The target is a LytTR family transcriptional regulator from Eubacteriales.

Target sequence: MKCEIIIDPKCEEKVVIYAKASSALTEEIKRIAEENTGELFGYMGGEIVKLDLANISCIAVMDNRVHALCGKDWYLLKERLYVLEEKLPENFVRINQSCLANIRHMKKFDASISGTLKITFKNGYVDYVSRRQLKLIKQRIGI

Starting binder: NREELRTALLTIYNQGVFAASTGRPDAEIGRYVRRFVRYLRRYFPRNPRAQRRYARQFRRDLRRARRR

Every structure and binding effect described here comes from computation, not measurement.

## Variant 1

F18Y/R24D is predicted to bind far worse than the starting design, and the model cannot place it reliably. Binder Phe18, on helix 1, normally rests against target Leu69, Lys72, Asn123, Gly124 and Tyr125, while Arg24, in the binder's loop, forms a salt bridge with target Asp73. Tyrosine may crowd the first site with its hydroxyl, and aspartate would put like charges together at the second. Either could be responsible, and the start remains the incumbent.

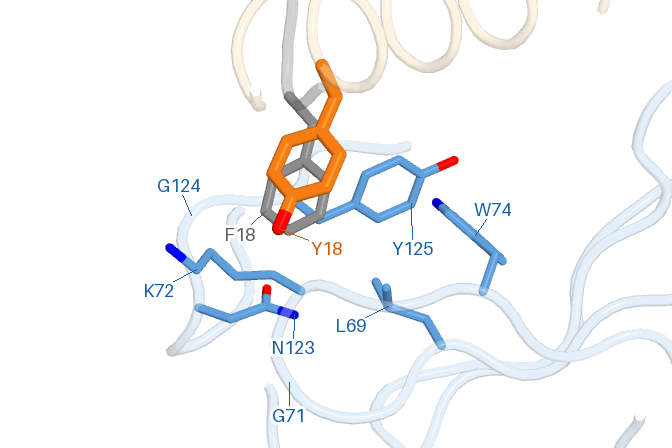
F18Y near target Leu69, Lys72 and Tyr125, with the old side chain gray, the new one orange and target residues blue. Here and below, any dashes link polar atoms that lie close in one sampled model; the discussion ignores those that don't recur across predictions.

## Variant 2

T7H comes out ahead in the prediction and becomes the incumbent. Thr7, on binder helix 1, has no consistent partner, whereas histidine lies against target Asn96 and Gln97 and hydrogen-bonds to Ser98. A longer side chain with a polar ring seems to suit this polar patch, enough to outweigh binder Asn14 losing its packing on target Val126.

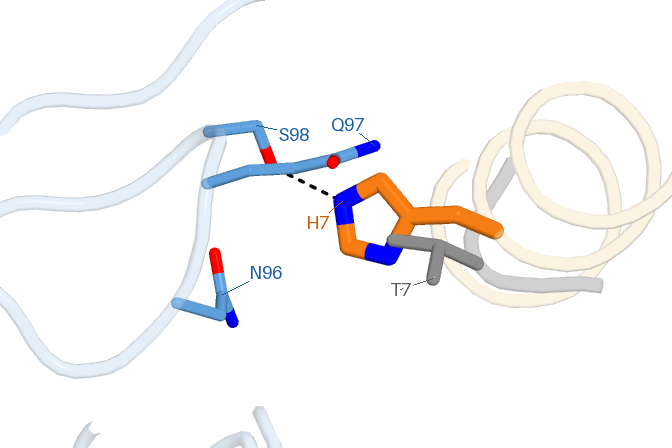
T7H beside target Asn96, Gln97 and Ser98.

## Variant 3

With F18M, computed binding goes down sharply, and no dependable bound arrangement emerges. Methionine is still hydrophobic, so greasiness alone appears insufficient. The surface around target Leu69, Gly124 and Tyr125 probably needs the flat, rigid ring of binder Phe18, which stays.

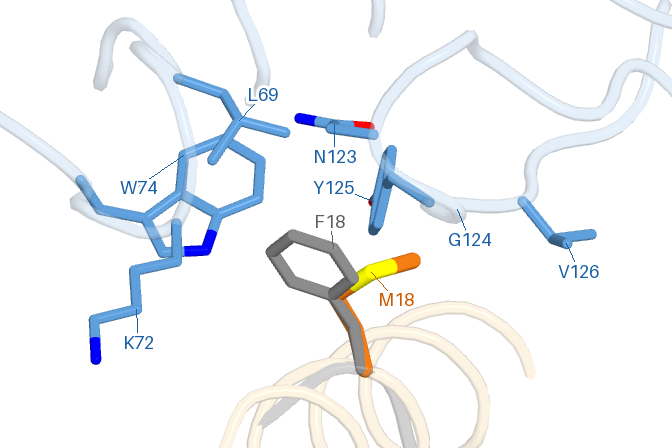
F18M, overlaid on the earlier design's pose, near target Leu69, Gly124 and Tyr125.

## Variant 4

N14H/R35A is predicted to bind about as well as the incumbent and is not kept. On binder helix 1, Asn14 only grazes the target strand from Tyr125 to Tyr128, while histidine packs against Val126 and Tyr128 and hydrogen-bonds to the latter. On helix 2, alanine gives up Arg35's packing and salt bridge with target Asp63. A gain and a loss may cancel, or neither may matter much.

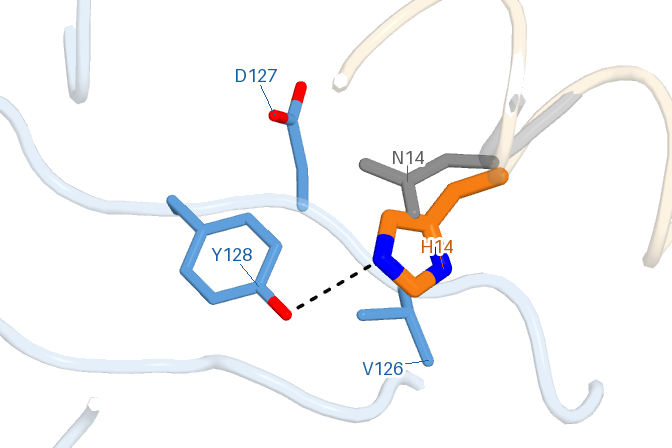
N14H beside target Val126, Asp127 and Tyr128.

## Variant 5

F18R is expected to be a much weaker binder, with no trustworthy placement on the target, and is dropped. Arginine puts a flexible, charged side chain where binder Phe18 covers target Leu69 and Tyr125. Burying that charge, especially near target Lys72, is likely to be costly.

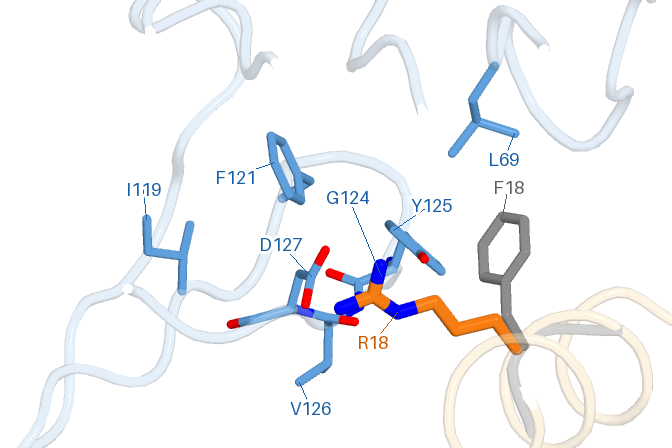
F18R, overlaid on the earlier design's pose, near target Leu69, Tyr125 and Val126.

## Variant 6

F18N also underperforms badly in silico, leaving the binding mode unresolved. Asparagine is short and polar, and presumably cannot cover the stretch from target Leu69 to Tyr125 as the ring does. With hydrophobic, charged and neutral polar replacements all discarded, binder Phe18 looks like an anchor.

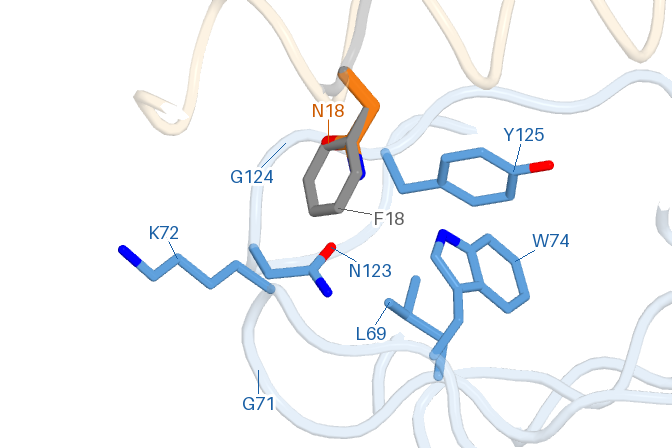
F18N, overlaid on the earlier design's pose, near target Leu69, Lys72 and Asn123.

## Variant 7

H7E comes out behind in the prediction, so His7 stays. The binder's histidine touches target Asn96, Gln97 and Ser98, but glutamate concentrates on Gln97, packing against it and hydrogen-bonding to its side chain and backbone. Binder Glu4 also engages Gln97, and binder Asn14 returns to target Val126. These additions apparently do not make up for the ring's broader fit.

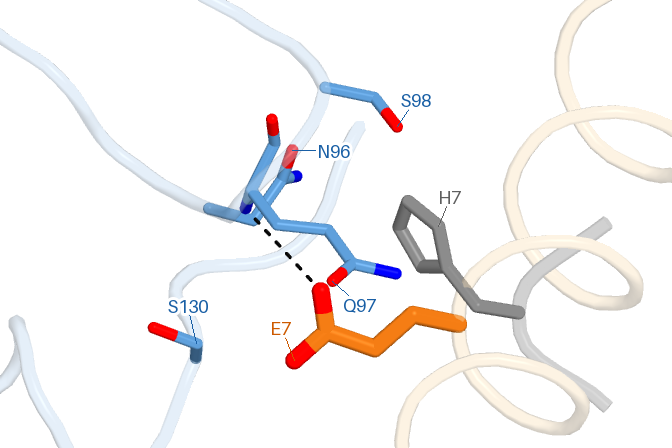
H7E among target Asn96, Gln97, Ser98 and Ser130.

## Variant 8

L10H/Q15N is predicted to bind far worse, and the model finds no convincing complex. Both mutations sit on binder helix 1. Leu10 has no lasting target contact, though it may support the binder's fold, while Gln15 packs against target Met62 and Tyr125, which the shorter asparagine might not reach. The effects cannot be separated, and neither mutation is kept.

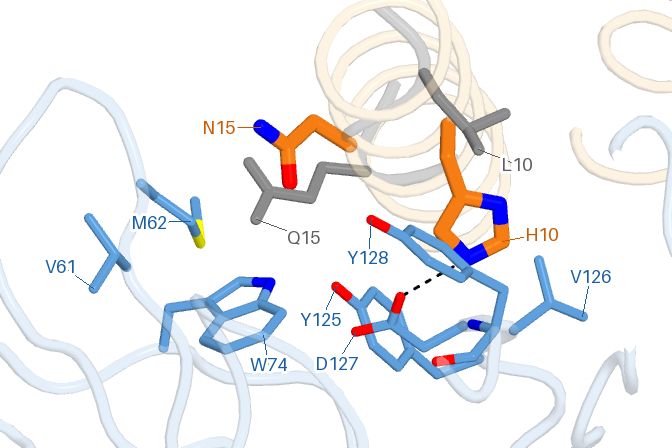
Q15N and L10H, with target Met62, Trp74, Tyr125 and Val126.

## Variant 9

For F18Y/Y32R, computed binding drops steeply and the binder's position becomes uncertain, so the incumbent stands. Besides altering the binder's Phe18 anchor, this replaces Tyr32 on helix 2, which rests on target Met62, with a charged residue. Tyrosine at 18 has now appeared in two poor variants, which is suspicious, but each includes another plausible culprit.

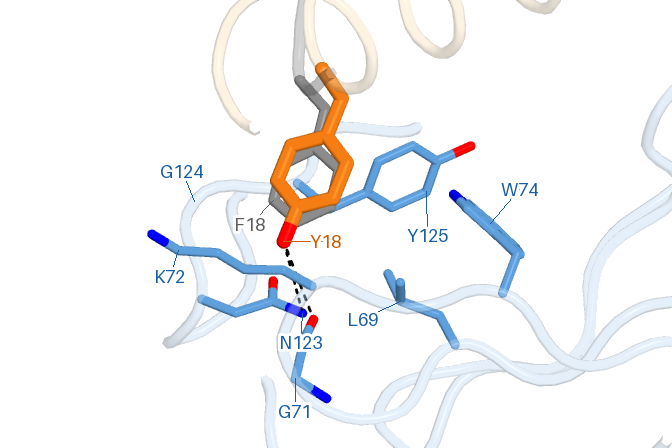
F18Y near target Leu69, Lys72, Gly124 and Tyr125.

## Variant 10

T22A is expected to be a weaker binder and is set aside. Both threonine and alanine at this spot on binder helix 1 pack against target Lys72, so the contacts alone do not explain the drop. Alanine may simply cover less of the lysine's long aliphatic stem.

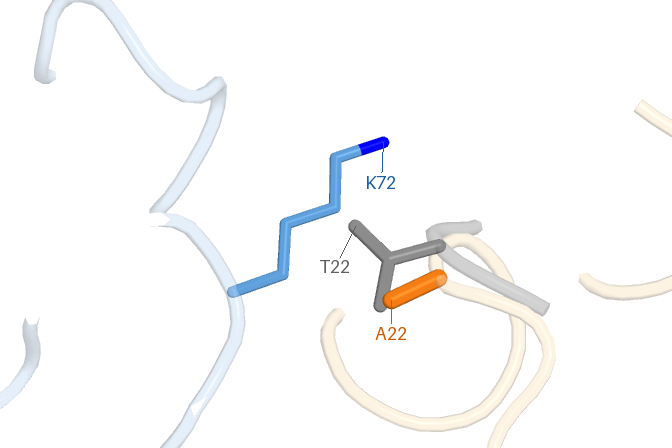
T22A next to target Lys72.

## Variant 11

Y32M outperforms the incumbent in silico and replaces it. Binder Tyr32 packs on target Met62, yet methionine hardly reaches that residue. The gains appear on helix 1, where binder Asn14 packs on target Val126 again and binder Gln15 hydrogen-bonds to target Tyr125. The benefit may therefore be indirect, coming from a small change in how this particular design sits.

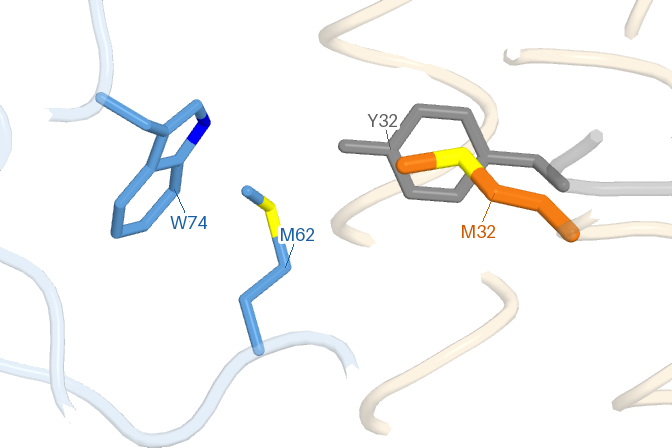
Y32M near target Met62 and Trp74.

## Variant 12

With Q15F/R38K, computed binding goes up, and both mutations are carried forward. Binder Gln15 packs on target Met62 and Tyr125 and hydrogen-bonds to Tyr125 and the Val61 backbone. Phenylalanine gives up those bonds but spreads across target Ala60, Met62, His67, Leu69, Trp74 and Tyr125, a largely hydrophobic and aromatic surface well suited to a ring. Neither arginine nor lysine at 38, on binder helix 2, holds a target contact here, so Phe15 is the likelier cause, although it is not tested alone.

Nearby, binder Thr11 gains a hydrogen bond to the target's Val61 backbone, and binder Ile12 meets target Met62. Binder His7 trades target Asn96 and Ser98 for a hydrogen bond to Gln97, and binder Asn14 leaves target Val126.

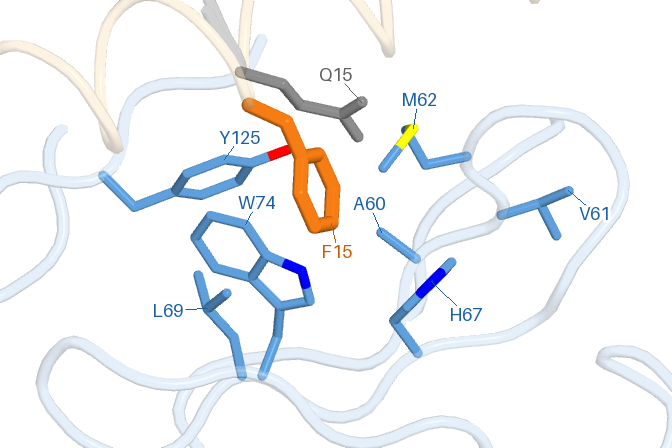
Q15F among target Ala60, Met62, His67, Leu69, Trp74 and Tyr125.

## Variant 13

R35F is predicted to bind worse, and the incumbent keeps Arg35. The binder's salt bridge to target Asp63 gives way to a ring lying on Met62 and Asp63. Binder Lys38 takes over the salt bridge and binder Met32 reaches target Met62. However, binder Thr11 loses its bond to the target's Val61 backbone, and binder Arg24 loses its hold on target Trp74 and the Lys72 backbone. In this setting, those losses may outweigh the new packing.

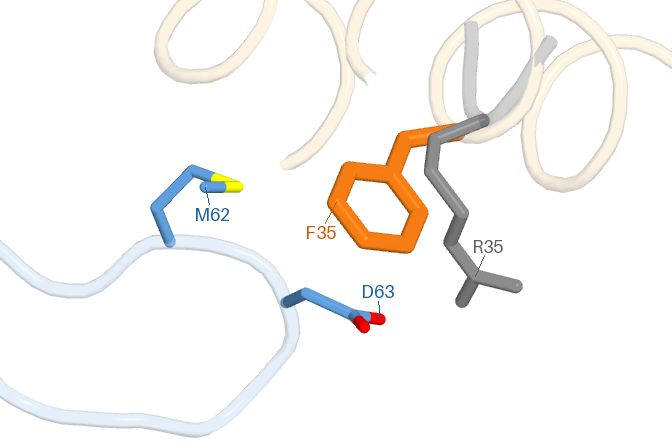
R35F beside target Met62 and Asp63.

## Variant 14

T22V leaves computed binding essentially unchanged and is not adopted. Valine packs on target Lys72 just as threonine does, and binder Glu28 picks up a contact with target Trp74. Together with the alanine result, this suggests that a branched side chain of this size matters more than the hydroxyl.

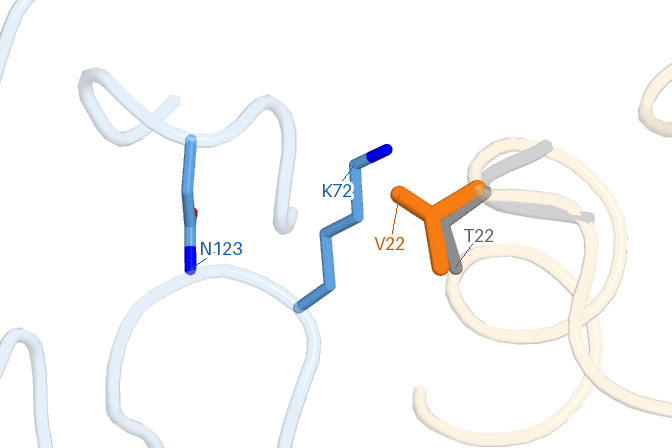
T22V near target Lys72 and Asn123.

## Variant 15

H7L/F18V falls far behind in the prediction, without a credible docked structure, and is discarded. Leucine cannot reproduce binder His7's hydrogen bond to target Gln97. Valine is much smaller than binder Phe18, which in the incumbent also reaches target Trp74. The earlier single mutations point to position 18, but position 7 could contribute.

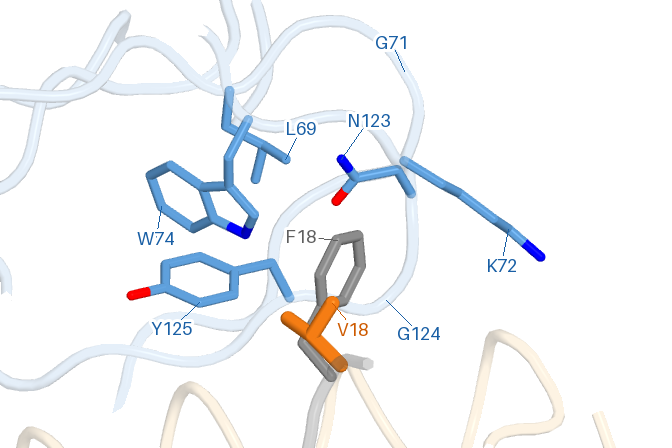
F18V near target Leu69, Trp74, Gly124 and Tyr125.

## Variant 16

M32Y comes out level in the prediction, so Met32 stays. In the incumbent, binder Met32 packs on target Trp74, while the restored tyrosine goes to target Met62. Binder Phe18 and Ala19 lose contact with Trp74, and binder Arg24 loses its bond to the target's Lys72 backbone. Methionine's earlier advantage seems to depend on its surroundings, which now include Phe15 and Lys38.

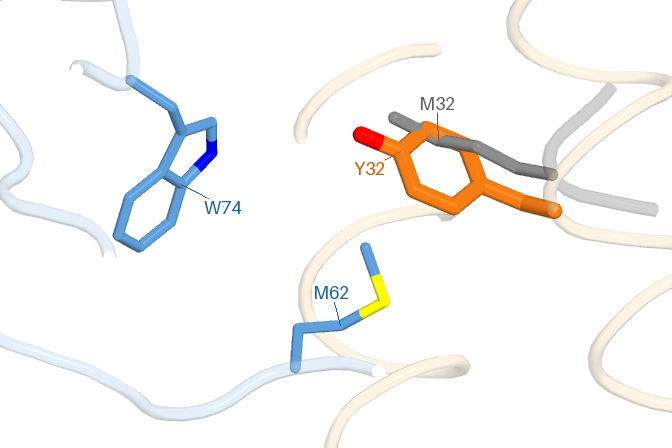
M32Y near target Met62 and Trp74.

## Variant 17

M32Y/R35F is expected to be a stronger binder and becomes the incumbent, although separately the first mutation is neutral and the second unfavorable. Binder position 32 moves from target Trp74 to Met62, and position 35 exchanges its salt bridge with target Asp63 for packing on Met62 and Asp63. The rings sit about a helical turn apart and may support each other around the methionine.

Binder His7 also regains target Asn96 and Ser98 while losing its hydrogen bond to Gln97. Binder Thr11 lets go of the target's Val61 backbone, and binder Phe18 of target Trp74. The practical lesson is that single mutations can misrepresent what neighbors do together.

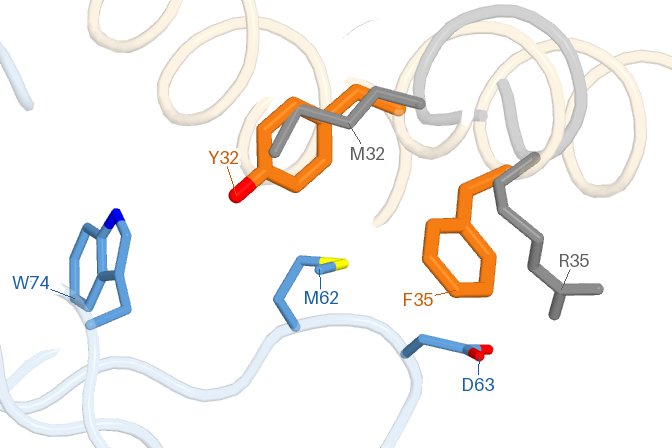
R35F and M32Y with target Met62, Asp63 and Trp74.

## Variant 18

E4S makes no appreciable difference to computed binding and is not kept. Glutamate and serine, near the start of binder helix 1, both merely brush target Gln97, so this position appears peripheral.

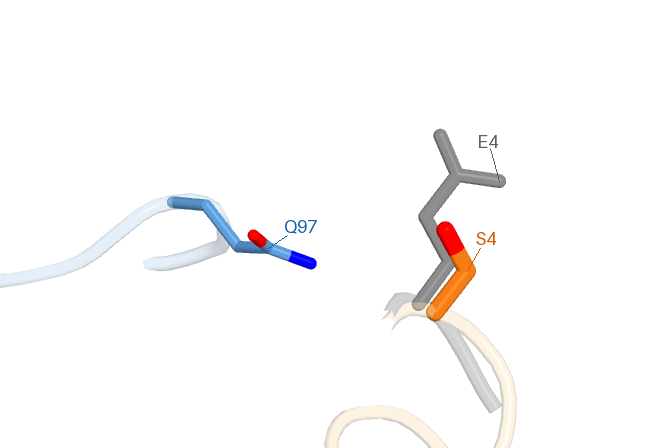
E4S near target Gln97.

## What this target wants from a binder

The best design overall is variant 17, which differs from the start by T7H/Q15F/R35F/R38K. It is predicted to bind far better than the start, and its interface is modelled with confidence.

Final binder: NREELRHALLTIYNFGVFAASTGRPDAEIGRYVRFFVKYLRRYFPRNPRAQRRYARQFRRDLRRARRR

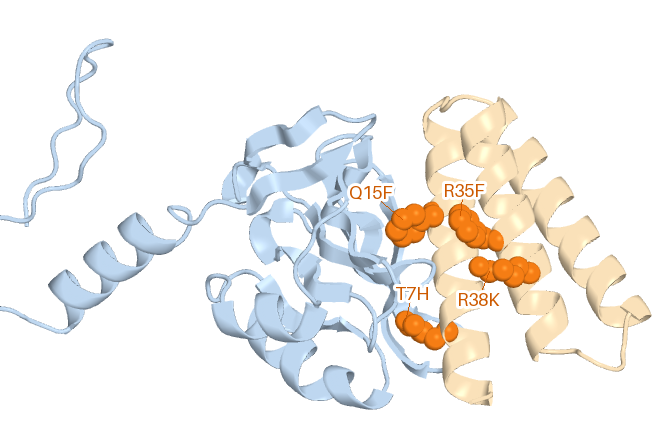
The final complex, with the target pale blue, the binder pale orange and side chains that differ from the start as orange spheres.

The predictions favor an aromatic core on binder helix 1. Phe18 covers target Leu69, Lys72 and Asn123 through Tyr125, and Phe15 covers target Ala60, Met62, His67, Trp74 and Tyr125. On helix 2, they favor Tyr32 and Phe35 as a pair against target Met62, which binder Thr11 and Ile12 also touch.

Around that core, they favor histidine at binder position 7 for target Asn96, Gln97 and Ser98, and threonine or valine at 22 for target Lys72. The final model also pairs binder Arg24 with target Asp73, binder Lys38 and Tyr39 with target Asp63, and binder Asn14 with target Tyr125 and Asp127, though no variant isolates the value of these contacts.

Above all, the predictions argue against replacing binder Phe18, since every variant that does so fares far worse. They also disfavor glutamate at 7, alanine at 22, Phe35 alongside Met32, and the L10H/Q15N combination.